Designing an antibody Fv against a DUF2141 protein

The target is a DUF2141 domain-containing protein, of which this sequence may be one domain.

Target: MGLGAGLALPARAASLQLNFPDLKPVGQIAWAIHSDAAAWARRGPPLRSGVARVGSPVVVDLPAGQYGVMAYHDRNSDLKLNTLPIGLPTEPYGFSNNSRGRFGPPSWEAARFTLPAEGLQQSIRLR

Starting Fv: VH: QVQLVQSGAEVKKPGSSVKVSCKASGGTFSIPVAIWVRQAPGQGLEWMGRIITVSGTTNYAQKFQGRVTITADKSTTTAYMELSSLRSEDTAVYYCARMVVTLFFDGILDWGQGTLVTVSS VL: DIQMTQSPSTLSASVGDRVTITCRASQSISSYLAWYQQKPGKAPKLLIYKASSLQSGVPSRFSGSGSGTEFTLTISSLQPDDFATYYCQQYYSTRLTFGQGTKLEIK

The predicted pose of the binder on its target:
Amino acid sequence: MGLGAGLALPARAASLQLNFPDLKPVGQIAWAIHSDAAAWARRGPPLRSGVARVGSPVVVDLPAGQYGVMAYHDRNSDLKLNTLPIGLPTEPYGFSNNSRGRFGPPSWEAARFTLPAEGLQQSIRLR
Amino acid sequence: QVQLVQSGAEVKKPGSSVKVSCKASGGTFSIPVAIWVRQAPGQGLEWMGRIITVSGTTNYAQKFQGRVTITADKSTTTAYMELSSLRSEDTAVYYCARMVVTLFFDGILDWGQGTLVTVSS
Amino acid sequence: DIQMTQSPSTLSASVGDRVTITCRASQSISSYLAWYQQKPGKAPKLLIYKASSLQSGVPSRFSGSGSGTEFTLTISSLQPDDFATYYCQQYYSTRLTFGQGTKLEIK
Repeated sequence: MGLGAGLALPARAASLQLNFPDLKPVGQIAWAIHSDAAAWARRGPPLRSGVARVGSPVVVDLPAGQYGVMAYHDRNSDLKLNTLPIGLPTEPYGFSNNSRGRFGPPSWEAARFTLPAEGLQQSIRLR
Repeated sequence: QVQLVQSGAEVKKPGSSVKVSCKASGGTFSIPVAIWVRQAPGQGLEWMGRIITVSGTTNYAQKFQGRVTITADKSTTTAYMELSSLRSEDTAVYYCARMVVTLFFDGILDWGQGTLVTVSS
Repeated sequence: DIQMTQSPSTLSASVGDRVTITCRASQSISSYLAWYQQKPGKAPKLLIYKASSLQSGVPSRFSGSGSGTEFTLTISSLQPDDFATYYCQQYYSTRLTFGQGTKLEIK
């Protein structure tokens, strides 16, 4: 067994920019980034998360790789996703690649994208 | 995994103030929602306040309103809590924590190591 | 502020026991409740969020239930690692509050 080829060099950070266009300028955006298909499927904790002003891009430095994004427009700034009694969200939300599921979140395969070493922009519509 | 590193223990006299810092470890990580919680010796957890760092919006527990100030550095990964007019009953371990809120997940996931503040004459 | 009341304050139990800890809110908090475990000298650890959702890495013997004003944390078969203090915490209000804690001791 060896550690020869591809010595464990530090992963270079790539710049991911997230844009959330066409929102009323109220409240804030709660966003999350996953890198793990299992965590995505289980609705578990994200790799990164944050809060952004409406109209401001989110910039995150990450190793090149595969990622998925989810976000919602927290219109009343309470950091809660408001839902109807049956569990459907009442606030706008969205996912990377502008993907949507039929009866829930989209699959990892639908939402995932490659962040290349040179960086990437993703525009995600919340509705 | 985000690590939160707090400033060191402090010994304070009654009537003074203390300011505890909390920095996210690991490069460019931020603390988008910072929470401060204290725990007096042998006692339970007591929430003090919260800041949403992008807007500077704060919410304080009623008990600490007027004595606590929570701030954050816009360009760094550091949050601060200042408690004024200290009394002996303010002796406690003070924790900072990062609250994660997503579409499907909510919770206080990352806690600092705690900062002991001792108030004695 | 929304007052959170836990019971019992202290619970003695043996390995293998089923234990239940309750938490009552002074007003409805819908399902915006979390449960934490804390061991001496350590920061708390999240177990349950949104009343009943199990945090990743938490053993399946832990479960949560309830909505409105009454909530429970259940450990189905107590293990040695589970002796700790447990806290509920509401996040319905922007002014968060914790319950006073339940210390779970080995009998």

The site combines hydrophobic and aromatic strand residues (A32, V51, M70, Y72, Y93, F95) with loop stretches R43–P46 and S77–L81. Antibody residues carry H: for the heavy chain or L: for the light chain, numbered sequentially along each, while target residues have no prefix. Each trial mutates the parent, the best design so far. All structures and outcomes here are computed predictions that no experiment has verified.

Trial 1. What do H:V33I, H:S55R and H:F105Y do together? Prediction: Affinity is expected to fall sharply. In the parent, H:V33 meets L79, H:S55 grazes R53, and H:F105 lies against G44 and P45. The variant has no reliable pose. An arginine near R53 could cause repulsion, but that mutation is not tested alone.

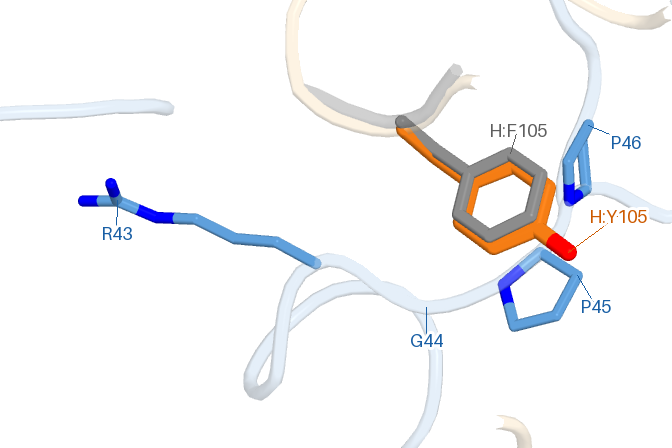
H:F105Y near R43–P46, with the old side chain gray, the new one orange and target residues blue. Here and below, any dashes link polar atoms that lie close in one sampled model; only those that persist from model to model count as bonds in the text.

Trial 2. How does the parent respond to H:R50P, H:V54I and H:S55I? Prediction: Predicted affinity decreases greatly. These CDR-H2 positions originally lie near D78 and L79 (H:R50) and along V51–R53 (H:V54 and H:S55). The variant cannot be placed with confidence. Proline restricts the backbone and removes a hydrogen-bond donor, so it may distort the base of the loop.

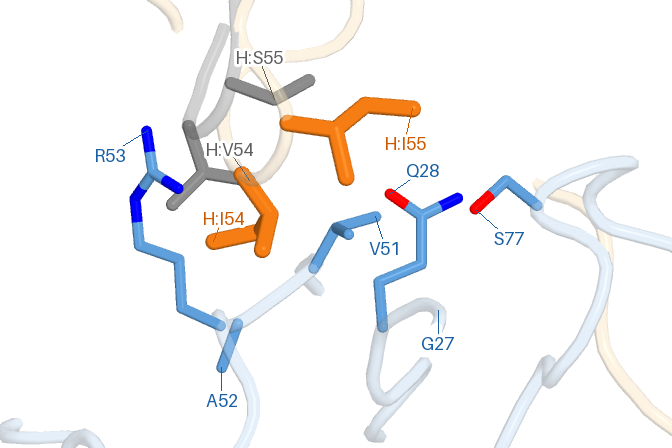
H:V54I and H:S55I, overlaid on the parent's pose, near Q28 and V51–R53.

Trial 3. What if H:R50P comes with H:V54Y and H:F105Y? Prediction: The combination is expected to reduce affinity severely. No dependable pose emerges. The parent's H:V54 touches V51 and A52 and makes a backbone hydrogen bond to R53, an arrangement a large ring might crowd. The proline or the added hydroxyl at H:105 could also be responsible.

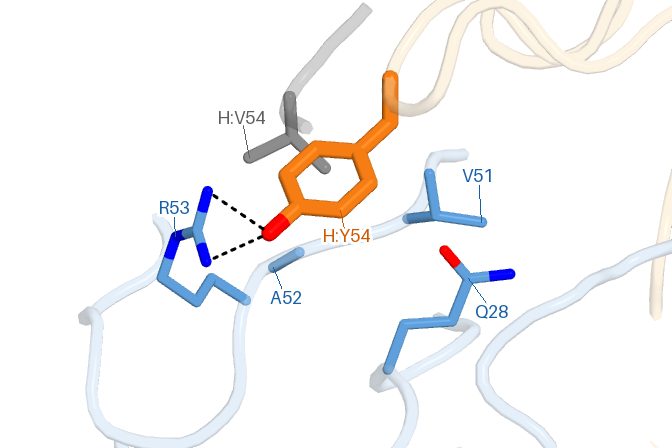
H:V54Y beside Q28, V51, A52 and R53.

Trial 4. What does H:L103V do alone? Prediction: Predicted affinity decreases steeply. This CDR-H3 leucine sits among M70, Y72, L81, Y93 and F95, and with valine the binding pose becomes uncertain. Valine is still hydrophobic but one carbon smaller, so it probably underfills this pocket.

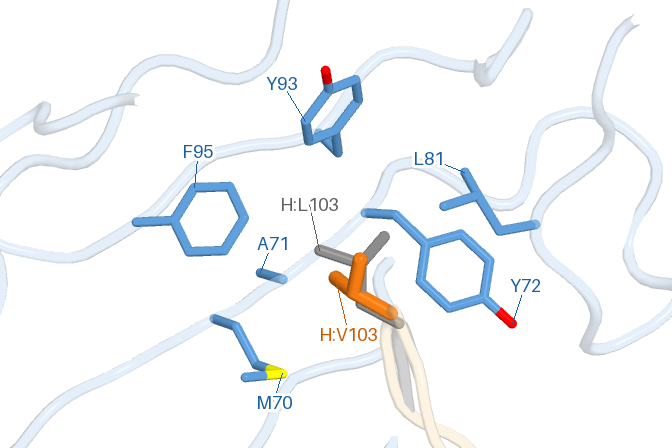
H:L103V among M70, Y72, L81, Y93 and F95.

Trial 5. What follows from H:T28E, H:I52A, H:V54R and L:S56F? Prediction: A large decrease in affinity is expected. The variant's placement is unresolved. In the parent, H:T28 has no lasting contact and L:S56 only brushes R42 and P45. Likelier causes lie in CDR-H2, where alanine shortens the side chain spanning Q28, V51 and L79, and arginine brings positive charge toward R53.

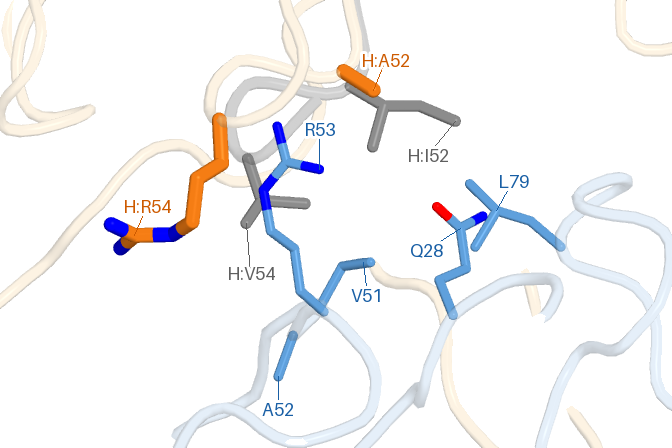
H:V54R and H:I52A, superimposed on the parent's pose, near Q28, V51, R53 and L79.

Trial 6. How do H:R50Y, H:V100T, H:F105N and L:Y91T fare? Prediction: Predicted affinity decreases heavily. No trustworthy pose is found. H:V100 and H:F105 originally cover G44–P46, and polar replacements may suit those proline rings poorly. H:R50 and L:Y91, both lightly touching the D78–K80 stretch, change too, so the cause remains open.

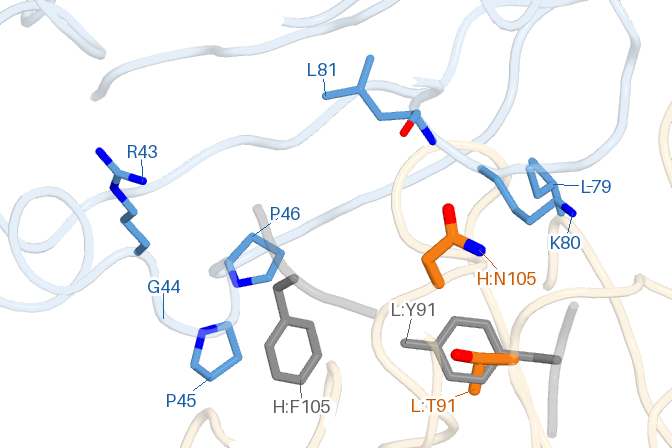
H:F105N and L:Y91T, laid over the parent's pose, near R43–P46, L79, K80 and L81.

Trial 7. What is the effect of H:P32T, H:V33L and L:S56N? Prediction: They are expected to reduce affinity greatly. Yet in CDR-H1, H:T32 still meets G50 and H:L33 still meets L79. L:N56 gives up faint contacts with R42 and P45, while H:L109 gains contact with P45. These small shifts do not explain the loss, though removing proline might loosen the loop.

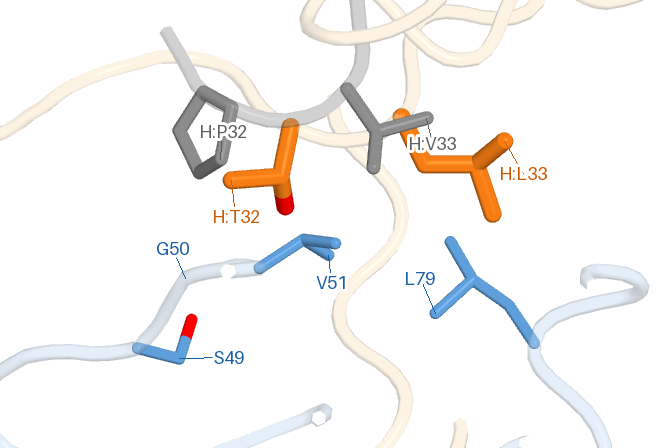
H:P32T and H:V33L beside S49–V51 and L79.

Trial 8. What happens with H:I52R, H:F105A and L:Y92K? Prediction: Predicted affinity decreases sharply. The complex has no well-defined pose. Arginine puts charge where H:I52 meets V51 and L79, and alanine removes the ring covering G44 and P45. Lysine adds positive charge where the backbone of L:Y92 hydrogen-bonds to K80. Any of these could contribute.

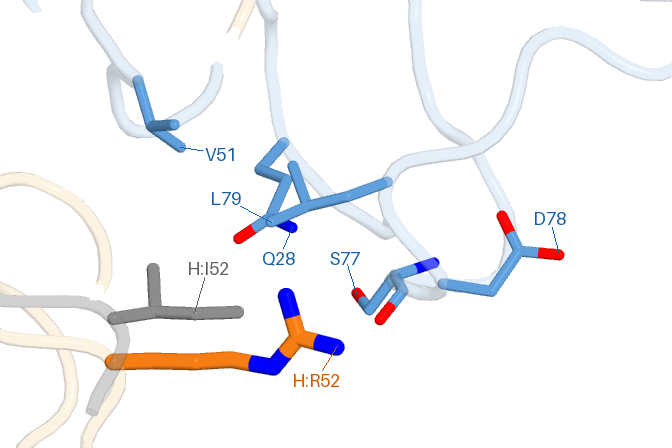
H:I52R, overlaid on the parent's pose, near Q28, V51 and S77–L79.

Trial 9. Does H:T28D change anything? Prediction: Predicted affinity is essentially unchanged. The CDR-H1 threonine has no persistent target contact, and aspartate only skims R48. The charges are complementary, but so marginal an encounter apparently adds little. The starting design remains the parent.

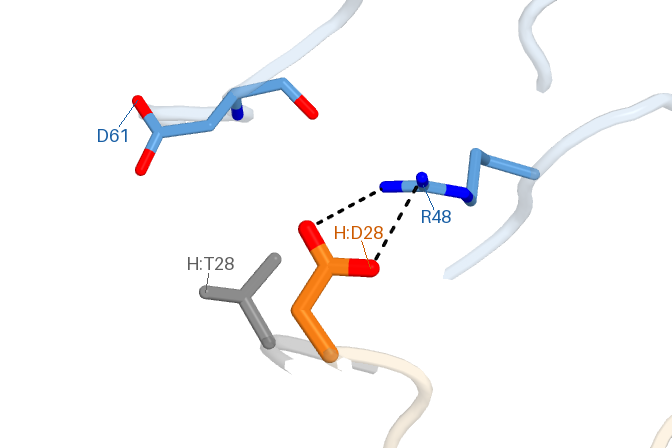
H:T28D with R48 and D61.

Trial 10. What comes of H:I52V, H:V101F and H:L103W? Prediction: The set is expected to reduce affinity. H:V52 keeps V51 but loses Q28 and L79, and H:F101 keeps L79 but loses Y72. Tryptophan at H:103 also loses Y72 while reaching P89, G104 and P105. Nearby, H:F104 trades F95 for H34 and W40, and H:T102 leaves P46. The larger rings may shift CDR-H3 in its pocket.

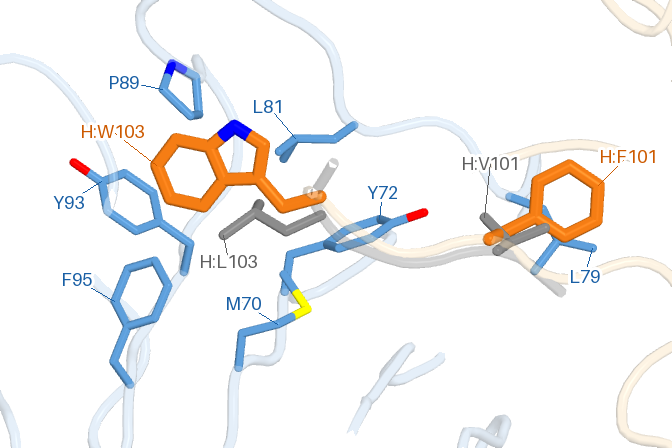
H:L103W and H:V101F near M70, Y72, L79, L81, P89, Y93 and F95.

Trial 11. What does H:D106S do by itself? Prediction: This mutation is expected to enhance affinity. Neither residue touches the target consistently, so contacts offer no explanation. Removing a charge beside the hydrophobic tip of CDR-H3 might help the loop adopt its bound shape. H:D106S is carried into the new parent.

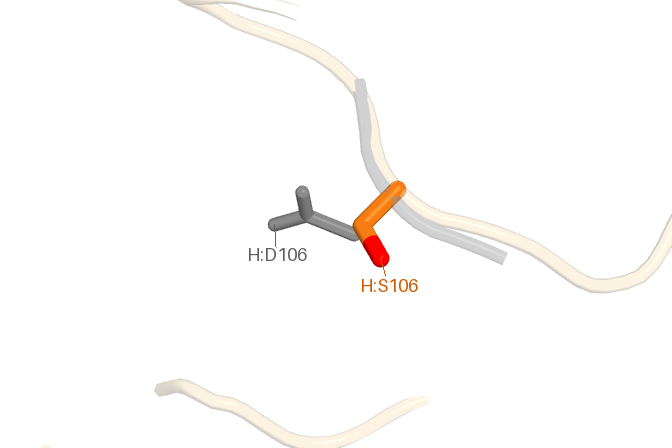
H:D106S, with no target residue close enough to draw.

Trial 12. How do H:T57I, H:L103I and L:Q55L affect the design? Prediction: Predicted affinity increases. H:I103 retains M70, Y72, Y93 and F95 and exchanges L81 for A71. Unlike valine, isoleucine preserves leucine's volume, which probably keeps the pocket filled. L:L55 meets P45 as glutamine did, but with a nonpolar side chain, and H:I57 newly brushes S77. Their separate effects are unknown, and all three join the parent.

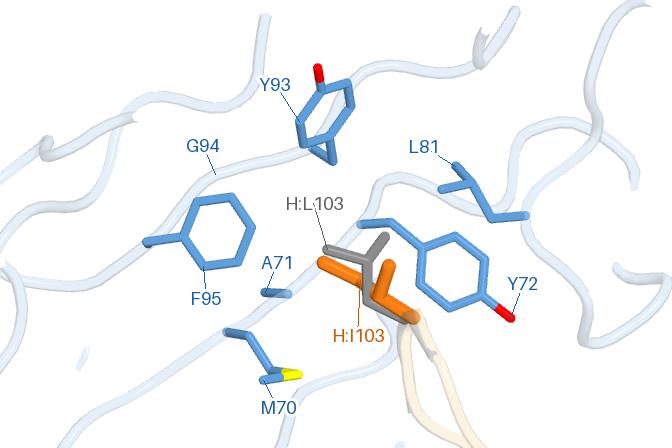
H:L103I among M70–Y72, L81 and Y93–F95.

Trial 13. What about H:R50Y on its own? Prediction: Predicted affinity decreases greatly. Both arginine and tyrosine lie against L79, and contacts with V51, A52 and L81 even appear elsewhere, so the contacts do not account for the loss. Arginine's flexibility or its charge near D78 may matter. That would also fit the earlier losses involving proline or tyrosine here.

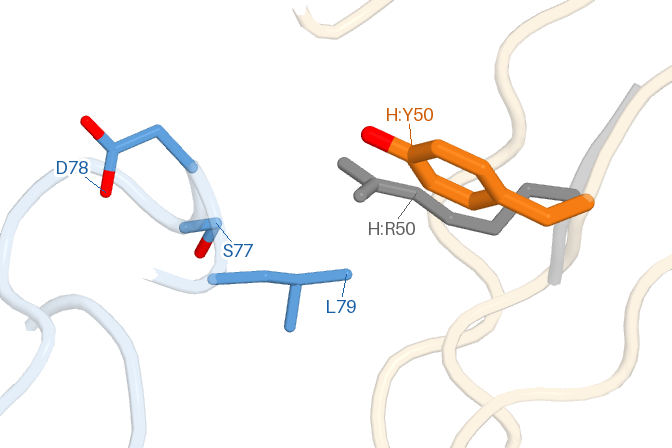
H:R50Y next to S77, D78 and L79.

Trial 14. What results from H:S30R, H:M99F, L:Y32D and L:L96Y? Prediction: Together they are expected to enhance affinity. In CDR-L1, L:Y32 rests against K80, whereas L:D32 forms a salt bridge with it. L:Y96 gains a light touch on L79, and neither heavy-chain position has a stable contact before or after. The charge pair is a plausible contributor, though it is not isolated. All four mutations are kept.

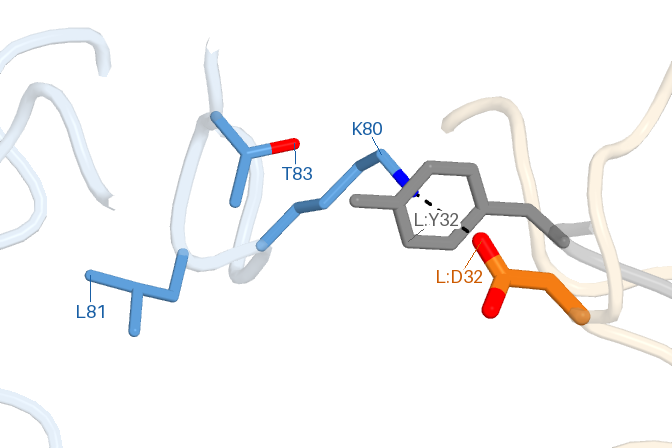
L:Y32D near K80, L81 and T83.

Trial 15. Does H:I57L make a difference? Prediction: Affinity is expected to stay about the same. Isoleucine grazes Q28 and S77, and leucine only S77. This peripheral CDR-H2 position seems indifferent to which isomer it holds, and the parent keeps isoleucine.

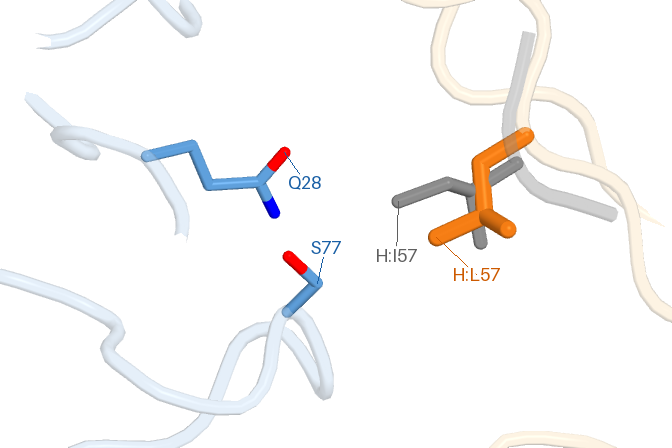
H:I57L with Q28 and S77.

Trial 16. How do H:V54A, H:I57M and L:Y92V perform? Prediction: Predicted affinity decreases. Alanine retains only faint contact with V51 and R53, losing valine's packing and the backbone hydrogen bond. H:R50 also loses L79. H:M57 sits more firmly against S77, while L:V92 skims K80 as tyrosine did. A loosened CDR-H2 is a likely explanation.

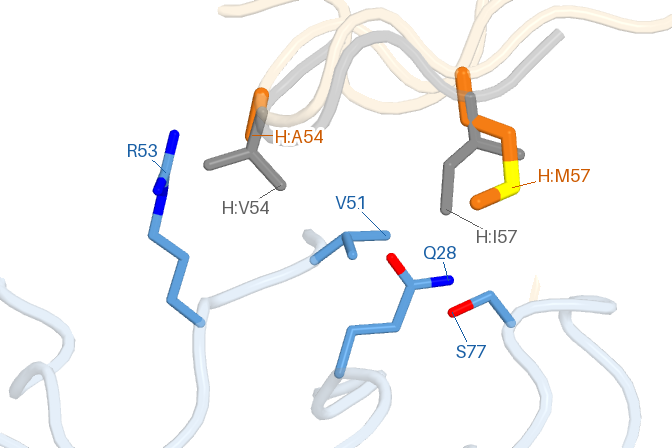
H:V54A and H:I57M near Q28, V51, R53 and S77.

Trial 17. What do H:I52F, H:I57V, H:F104M and L:L55I do? Prediction: They are expected to reduce affinity severely. H:F52 leaves Q28 and V51 for S77 and D78, keeping L79, and H:V57 loses its light contacts. H:M104 reaches W40 but loses F95, while L:I55 stays on P45. Although H:R98 gains a hydrogen bond to S49, H:R50, H:I103 and L:T94 all shed contacts. Rearranged CDR-H2 packing and the lost aromatic pairing may both contribute.

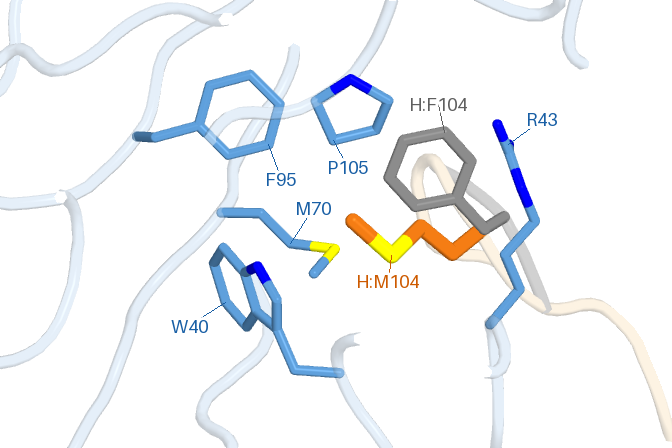
H:F104M among W40, R43, M70, F95 and P105.

The best design overall comes from trial 14. It carries H:S30R, H:T57I, H:M99F, H:L103I, H:D106S, L:Y32D, L:Q55L and L:L96Y. Its interface is modelled with confidence, and its predicted affinity is far above that of the start.

Final Fv: VH: QVQLVQSGAEVKKPGSSVKVSCKASGGTFRIPVAIWVRQAPGQGLEWMGRIITVSGITNYAQKFQGRVTITADKSTTTAYMELSSLRSEDTAVYYCARFVVTIFFSGILDWGQGTLVTVSS VL: DIQMTQSPSTLSASVGDRVTITCRASQSISSDLAWYQQKPGKAPKLLIYKASSLLSGVPSRFSGSGSGTEFTLTISSLQPDDFATYYCQQYYSTRYTFGQGTKLEIK

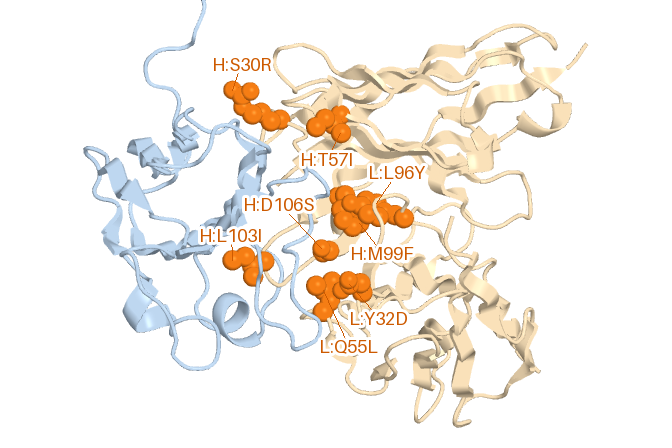
The final complex, with the target pale blue, the binder pale orange and side chains that differ from the start as orange spheres.

For this target, the predictions favor a hydrophobic CDR-H3 tip of the right size. H:103 suits isoleucine or leucine in the pocket formed by M70, Y72, Y93 and F95. Beside it, the best design keeps H:F104 against R43, M70, F95 and P105, and covers G44–P46 with H:V100, H:T102, H:F105, H:L109 and L:L55. Just past the tip, serine is preferred to aspartate at H:106.

Around this core, the predictions favor medium aliphatic side chains at H:33, H:52, H:54 and H:101 for V51 and L79, along with arginine at H:50. The favored polar contacts are the hydrogen bond from the H:V54 backbone to R53, another from L:Y49 to the R43 backbone, and the salt bridge between L:D32 and K80.

The clearest choices to avoid are valine at H:103 and tyrosine at H:50, each predicted to be very costly alone. Replacing H:I52, H:V54 or H:F105 consistently accompanies lower predicted affinity, though only in combinations. The edge positions H:28 and H:57 appear more tolerant.